The target is an S1 motif domain-containing protein, a member of a family best known for binding RNA. The chain used here may be only one domain of the full protein, and its residues are numbered in order along this sequence: MAREEIKGTGVDGNYWKPNQEGQEIEGKIIEFISGDYGEQMTIKTPDGNMIDLPAHSDLQDKQRFLKEGDYIYVTLEKLIPNSNPKYNDKKVYKVEREVEEQEKLDD

The site is mostly polar, with three exposed tyrosines, Y15, Y37 and Y87. Around them lie the basic residues K17, K86, K90 and K91, the acidic residues D36 and D52, and a loop running from N82 to D89 that offers both side chains and backbone. The binder is a 70-residue minibinder of three helices: SAAERKALVARMFRTRMRIREAMLRSGSQVLKDLSIAVDNLIGSARTDPVEELASTLEDVEEDLAEAEAQ

Structure prediction before any mutation:
């Protein structure tokens, strides 16, 4: 007997709030927001929804290398337990950007 | 309320700076744990219940004060 895990996307309204390793969102960066909650990105998903990404520092550190118009894939890669169980896990993200294929040639 | 949330977020950023200052003197696991806890608060501050955010931040501030006294 085999079982298969079904994971949600982590989308909650207009926000991406992942809580399981492997949850992923993709889309085109439309806007960088700077406000009371710090810096965040808004992306447009393939189905046309405008989704805000979380303000965690791991994402903020990476967004400075990105620009409006980039097509990205963001994955909640790891949940690392906090040594103090009173506090929530550390969320570690993987961010990938689409690039032209010629950058992957062996030269 | 929105005002309560905004004030709480400002406290989160101030607490992050206190943790960073304390970490200049010590790289203890306690401070690393608190740094992670505050990052989680900031990352979800827009959407999580204010009372839950406040309760966690109070815990962080208490643990930080204890660590600073070491």
């Amino acid at each position: 007997m085999a079982r298969e895990e079904i994971k949600g996307t982590g989308v909650d309204g207009n926000y991406w709030k992942p809580n399981q390793e492997g949850q992923e969102i993709e889309g085109k960066i439309i806007e960088f927001i700077s406000g009371d909650y710090g810096e965040q990105m808004t992306i447009k998903t393939p189905d046309g929804n405008m989704i805000d990404l979380p303000a965690h520092s791991d994402l903020q550190d990476k967004q400075r290398f990105l620009k409006e118009g980039d097509y990205i894939y963001v994955t909640l890669e790891k949940l690392i337990p906090n040594s103090n169980p009173k506090y929530n896990d550390k969320k570690v993200y993987k961010v990938e950007r689409e690039v032209e294929e010629q950058e992957k040639l062996d030269d | 309320s929105a005002a309560e949330r905004k004030a709480l977020v400002a406290r989160m950023f101030r607490t992050r700076m206190r943790i960073r200052e304390a970490m200049l003197r010590s790289g203890s696991q306690v401070l690393k744990d608190l740094s992670i806890a505050v990052d989680n608060l900031i990352g979800s501050a827009r959407t999580d219940p204010v009372e839950e955010l406040a309760s966690t931040l109070e815990d962080v501030e208490e643990d930080l004060a204890e660590a600073e006294a070491q």

In its modelled pose, helix 1 lies against the target's Y37, helix 2 spans much of the site, the loop after it reaches Y15, K17 and D52, and helix 3 runs along Y87 and K86. The structures and the effects of mutation were all calculated, not measured by experiment. Each mutant was compared with the working design, the best found up to that point.

The first mutant, Q29S/D39E/N40K, changed three polar residues on helix 2. Q29 hydrogen-bonded to the target's S83, the D39 side chain bonded to S57, including its backbone, and the N40 side chain bonded to the backbone of N88 and D89. The triple mutant is predicted to destabilize the complex strongly, and the starting design was kept. The model gave no reliable placement for the new side chains, so the loss cannot be traced to any one of them.

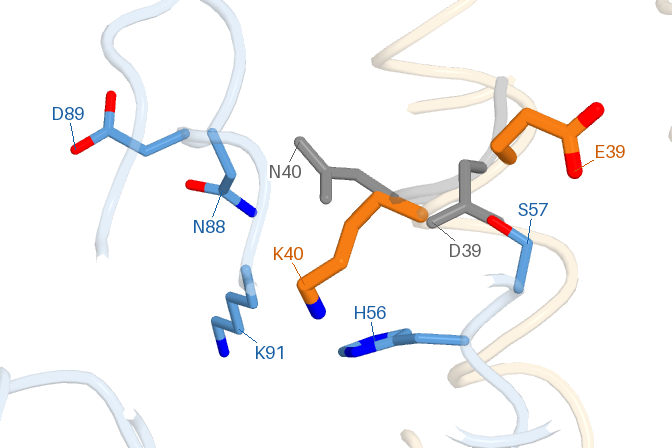
Close-up of N40K and D39E, with the old side chains gray, the new ones orange, and the target's H56, S57, N88, D89 and K91 blue. The close-ups each come from a single predicted structure, whose polar contacts are dashed; the text follows the consensus of the predictions, so the two can differ.

V60Y came next, on helix 3. V60 packed against the target's Y87 and also bonded to it through its own backbone. By the model, the mutant is less likely to bind, and V60 stayed. The pose was again uncertain; a plausible reason is that a bulky tyrosine fits poorly where a small valine sat close to Y87.

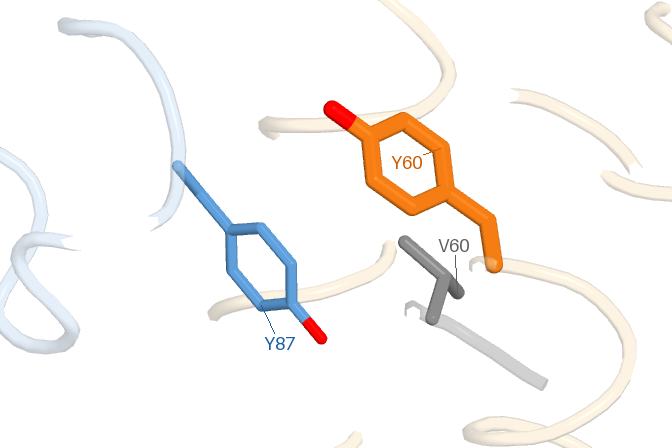
Close-up of V60Y beside the target's Y87.

A45P altered the end of helix 2, where A45 packed against the target's Y37. This mutant is predicted to destabilize the complex, so A45 was retained. P45 leaned on Y15 and K17 instead, while K6 lost its salt bridge with D36 and T47 its contact with K17. Proline restricts the backbone, which may have shifted the binder enough to cost those contacts.

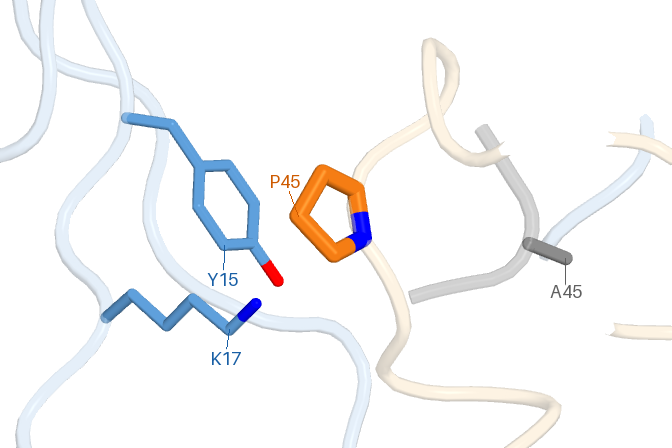
Close-up of A45P with the old binder laid onto the new pose, showing the target's Y15 and K17.

D39N/N40S/D59Y returned to the polar face of helix 2 and added a position on helix 3. D39 and N40 held the bonds already described, to S57 and to the backbone of N88 and D89; D59 packed on K86 and Y87 and made a backbone hydrogen bond to Y87. The combination is less likely to bind, by the model, and was dropped. With no dependable pose, the three contributions cannot be separated.

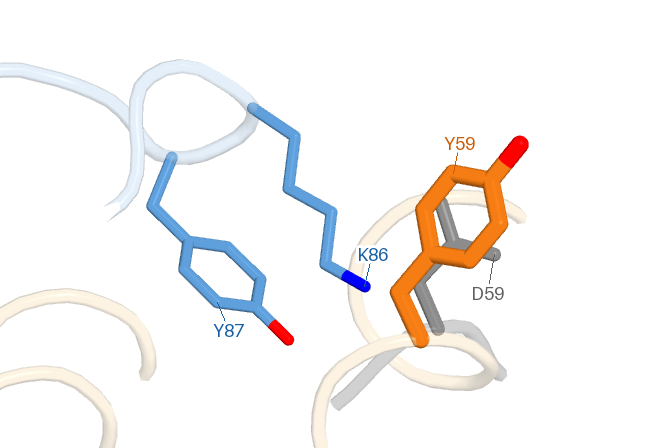
Close-up of D59Y near the target's K86 and Y87.

S35D replaced a helix 2 residue that had no steady contact with the target. The mutant is predicted to stabilize the complex, and D35 entered the working design. D35 made no steady contact either, so the contacts do not explain the gain; a general pull between its negative charge and the lysine-rich site is possible.

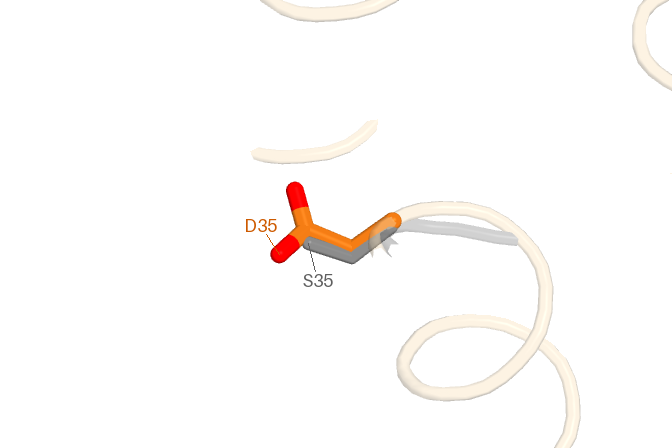
Close-up of S35D, with no target residue close enough to be drawn.

N40Y tested an aromatic ring in place of the asparagine whose side chain bonded to the backbone of N88 and D89. The model saw essentially no change, and N40 was kept. Y40 packed against the target's N88, while the binder's G43 lost a backbone hydrogen bond with A55. The new packing may roughly have offset the lost hydrogen bonds.

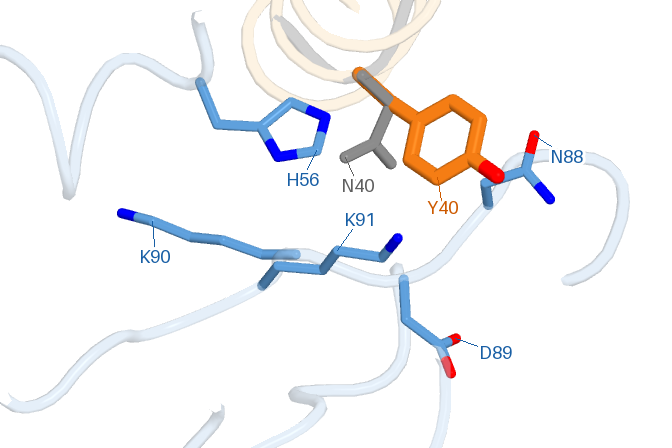
Close-up of N40Y near the target's H56, N88, D89, K90 and K91.

Q29A tested the glutamine on its own, removing the side chain that hydrogen-bonded to the target's S83. The mutant is predicted to destabilize the complex, and Q29 remained. A29 had no steady contact, which fits the loss of a polar group that alanine cannot replace.

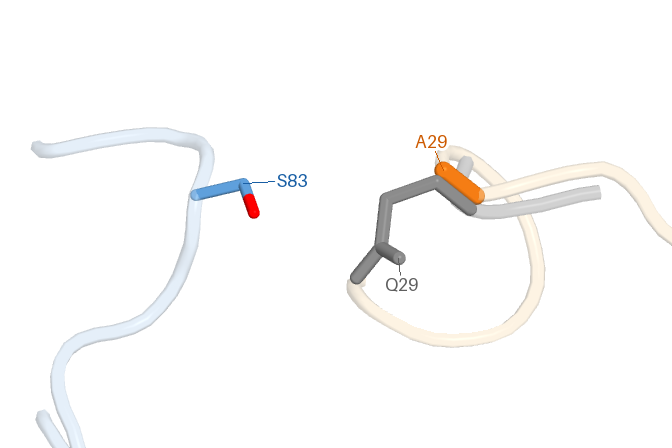
Close-up of Q29A near the target's S83.

L34M exchanged one greasy side chain for another at the center of helix 2, where L34 packed on the target's Y87. Even so, the mutant is less likely to bind, by the model, and L34 was kept. M34 made only slight contact with Y87, and T56 and D59 on helix 3 lost contacts with the same tyrosine. The more flexible methionine probably filled the space beside the ring less well.

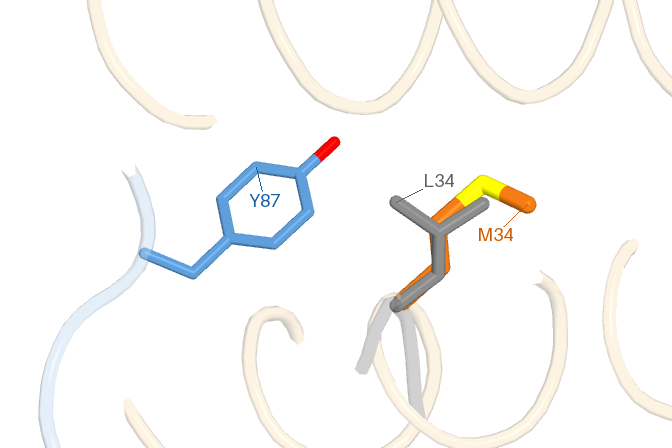
Close-up of L34M beside the target's Y87.

Q29S/R46M/P49E combined a helix 2 mutation with two in the following loop. Q29 bonded to S83; R46 packed on Y15 and Y37, hydrogen-bonded to Q40 and formed a salt bridge with D52; P49 touched nothing steadily. The triple mutant is predicted to destabilize the complex and was set aside. S29 and E49 had no steady contacts, and M46 kept its packing but not its polar bonds. This result alone does not say which mutation mattered most.

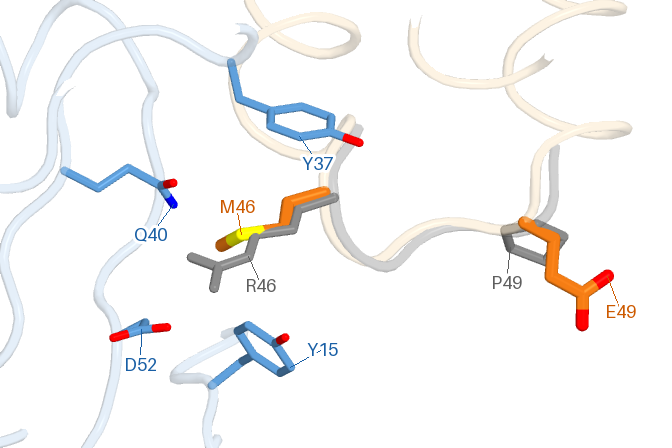
Close-up of R46M and P49E near the target's Y15, Y37, Q40 and D52.

R46M was then made alone, which isolates the arginine and its contacts with Y15, Y37, Q40 and D52. The mutant is less likely to bind, by the model, so R46 stayed. M46 still packed on Y15, Y37 and Q40, yet the salt bridge and hydrogen bond were gone. Packing alone, it seems, did not make up for the missing positive charge opposite D52.

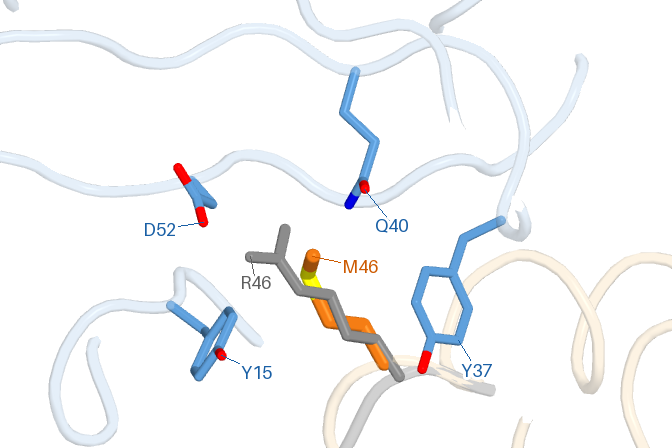
Close-up of R46M near the target's Y15, Y37, Q40 and D52.

D63W changed a helix 3 residue that formed a salt bridge with the target's K86 and a hydrogen bond with Y87. A large destabilization is predicted, and D63 was retained. W63 scarcely met either residue. D59 picked up a salt bridge with K86, but the backbone bonds from D59 and V60 to Y87 disappeared. Tryptophan is both bulky and uncharged, a likely poor exchange for an acid beside a lysine.

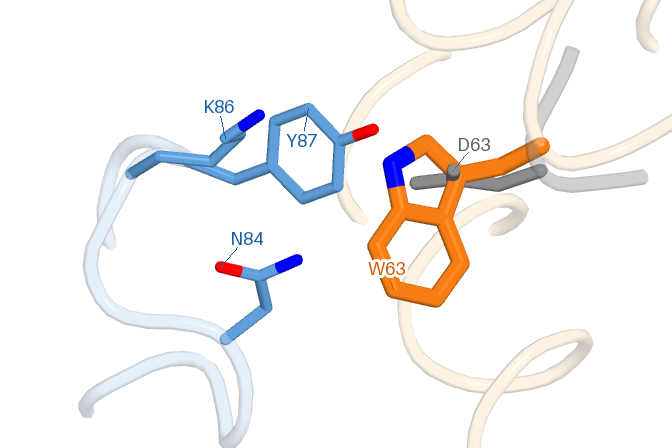
Close-up of D63W near the target's N84, K86 and Y87.

I36D put an acid on helix 2 in place of an isoleucine that packed on the target's K90. This mutant is more likely to bind, by the model, and D36 joined D35 in the working design. The new side chain still packed on K90 and added a salt bridge with it, so charge pairing is the likely source of the gain.

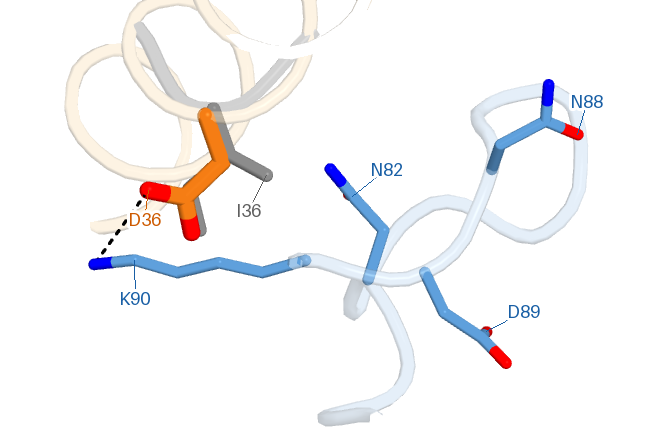
Close-up of I36D near the target's N82, N88, D89 and K90.

T56V swapped side chains of similar size on helix 3, where T56 packed against Y87. The predicted effect was negligible, and T56 was kept. V56 packed on the same tyrosine, though the binder's K32 now sat near the target's K90, a pairing of like charges. The similar shapes of threonine and valine probably account for the small effect.

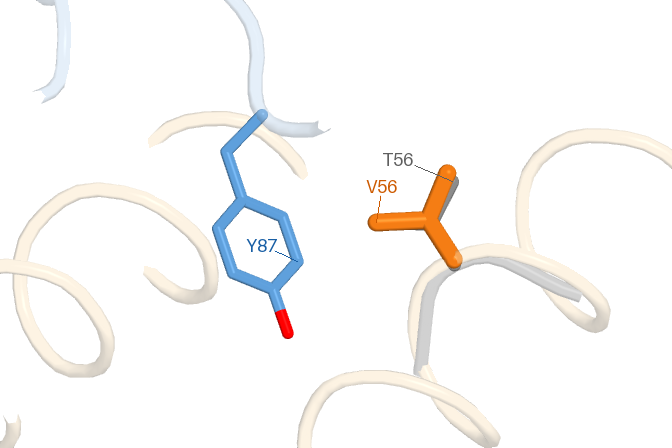
Close-up of T56V beside the target's Y87.

K6E/R46Y/T47K altered charge at both ends of the site. K6 packed on and formed a salt bridge with the target's D36, R46 made its bonds to Y15, Q40 and D52, and T47 packed on Y15 and K17. The mutant is predicted to be far less stable in complex, and none of the three was carried forward. E6 lost its contact, Y46 only grazed Y37, K47 kept Y15 alone, and R5 and A45 came away from Y37. Their shares cannot be divided, but the mutations removed two favorable charge pairs.

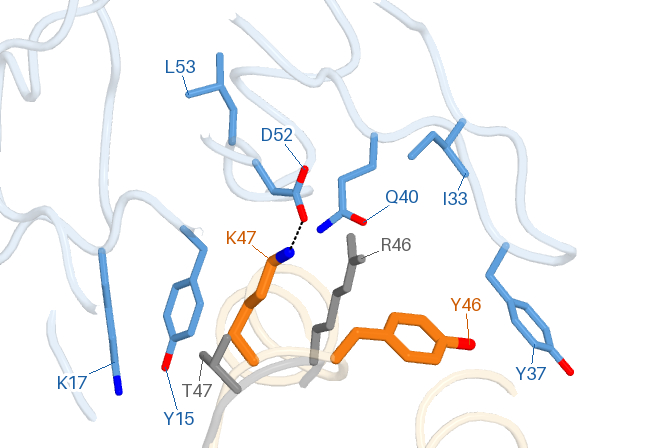
Close-up of R46Y and T47K near the target's Y15, K17, I33, Y37, Q40, D52 and L53.

V9A/D39E/P49S touched all three regions at once. V9 packed on the target's Y37, D39 held S57 through its side chain, and P49 had no steady contact. The triple mutant is predicted to stabilize the complex, and all three mutations were adopted. A9 still packed on Y37, E39 reached H56 while keeping a bond to the backbone of S57, and S49 remained without a steady contact. Since the mutations were never tested singly, the gain belongs to the set.

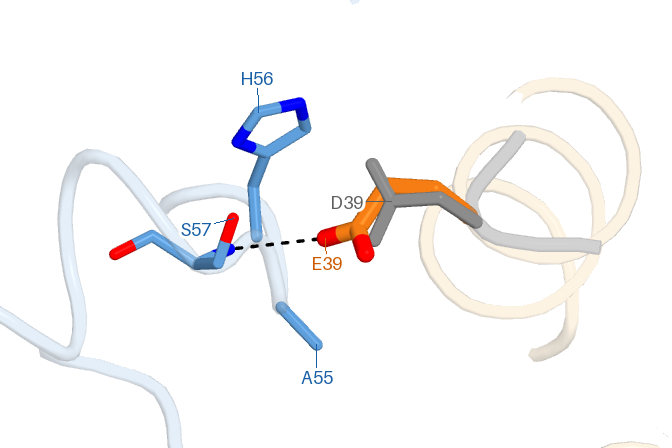
Close-up of D39E near the target's A55, H56 and S57.

L34F/R46Q/V60A changed three contact residues of the new working design. L34 and V60 both packed on Y87, V60 also bonding through its backbone, and R46 joined Y15, Y37, Q40 and D52. By the model this mutant is much less likely to bind, and it was discarded. Its pose was unreliable, so the cause stays open, although glutamine cannot supply the charge that arginine offered D52.

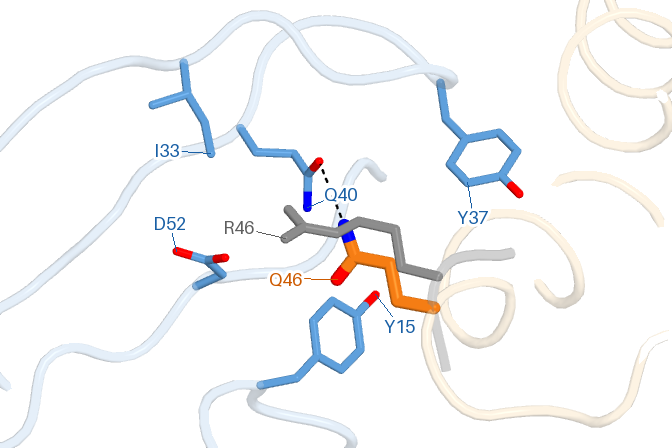
Close-up of R46Q near the target's Y15, I33, Y37, Q40 and D52.

L34F alone set a phenylalanine against Y87 in place of leucine. The mutant is predicted to destabilize the complex, and L34 was kept. F34 still packed on Y87, and T47 gained a hydrogen bond to K17, but D59 lost its packing on Y87. The larger ring may have crowded its neighbor.

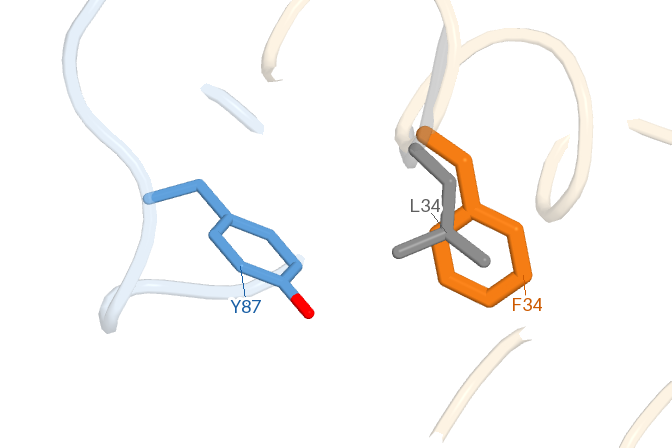
Close-up of L34F beside the target's Y87.

D48W replaced a loop residue that formed a salt bridge with the target's K17. The complex is predicted to be greatly destabilized, so D48 stayed. W48 packed on N88 and E39 gained a hydrogen bond to S57, but the K17 salt bridge vanished and T56 left Y87. Losing the acid that paired with K17 probably weighed more than the new packing.

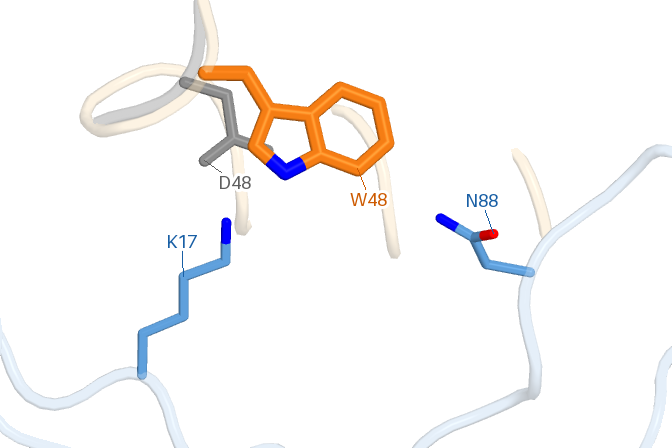
Close-up of D48W near the target's K17 and N88.

A2S/A9R/F13Y modified helix 1. A2 only brushed the target's Y37, while A9 and F13 packed against it. The mutant is far less likely to bind, by the model, and the working design was left unchanged. Y13 kept its packing and added a hydrogen bond to the backbone of Y37, but R9 made only weak contact, and R5 and K6 lost theirs, including the K6 salt bridge with D36. The long, charged arginine may have been too large for the place of a small alanine, though the three effects were not separated.

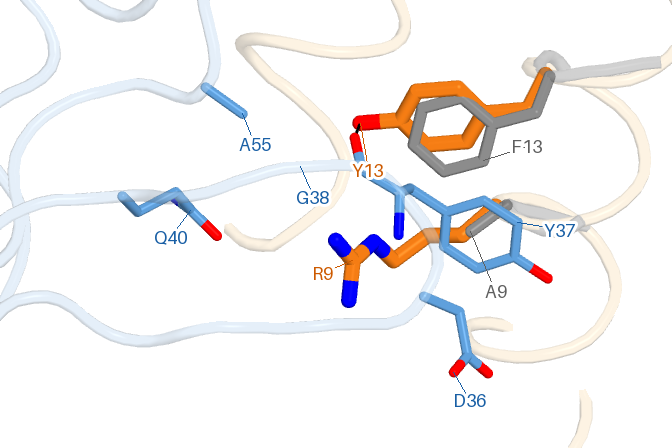
Close-up of F13Y and A9R near the target's D36, Y37, G38, Q40 and A55.

The best design overall therefore carries V9A, S35D, I36D, D39E and P49S, and is predicted to bind much better than the starting design: SAAERKALAARMFRTRMRIREAMLRSGSQVLKDLDDAVENLIGSARTDSVEELASTLEDVEEDLAEAEAQ

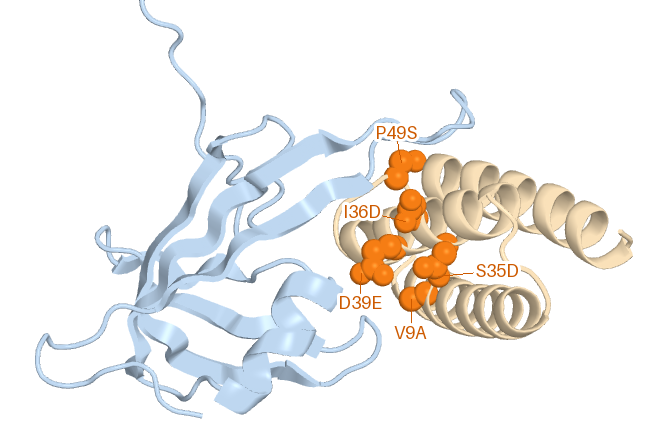
The whole final complex, with the target pale blue, the binder pale orange, and the side chains that differ from the start shown as orange spheres.

Taken together, the predictions favor a binder that matches the target's charges and fits closely around its tyrosines. The clearest lessons come from single mutations. Acids suit positions 36, 48 and 63, facing the target's K90, K17 and K86; tryptophan at 48 or 63 was strongly disfavored. Position 46 calls for arginine, which packs on Y15 and Y37 while pairing with D52, and methionine kept only the packing. Against Y87, position 34 favors leucine over methionine or phenylalanine, position 60 favors valine over tyrosine, and position 56 accepts threonine or valine. Position 45 is better as alanine than proline.

Other lessons are less certain. Glutamine at 29 was favored over alanine when tested, yet its bond to S83 is absent from the final modelled interface. Position 40 tolerated tyrosine as well as asparagine. Lysine at 6, opposite D36, and a small residue at 9, against Y37, look sensible, but their replacements were tried only in combinations. Glutamate at 39 appeared in both a favored and a disfavored set, so its own value is unknown, and the benefit of aspartate at 35 has no contact to explain it. What the predictions advise against is giving up a charge pair for bulk, or crowding the close packing around Y37 and Y87.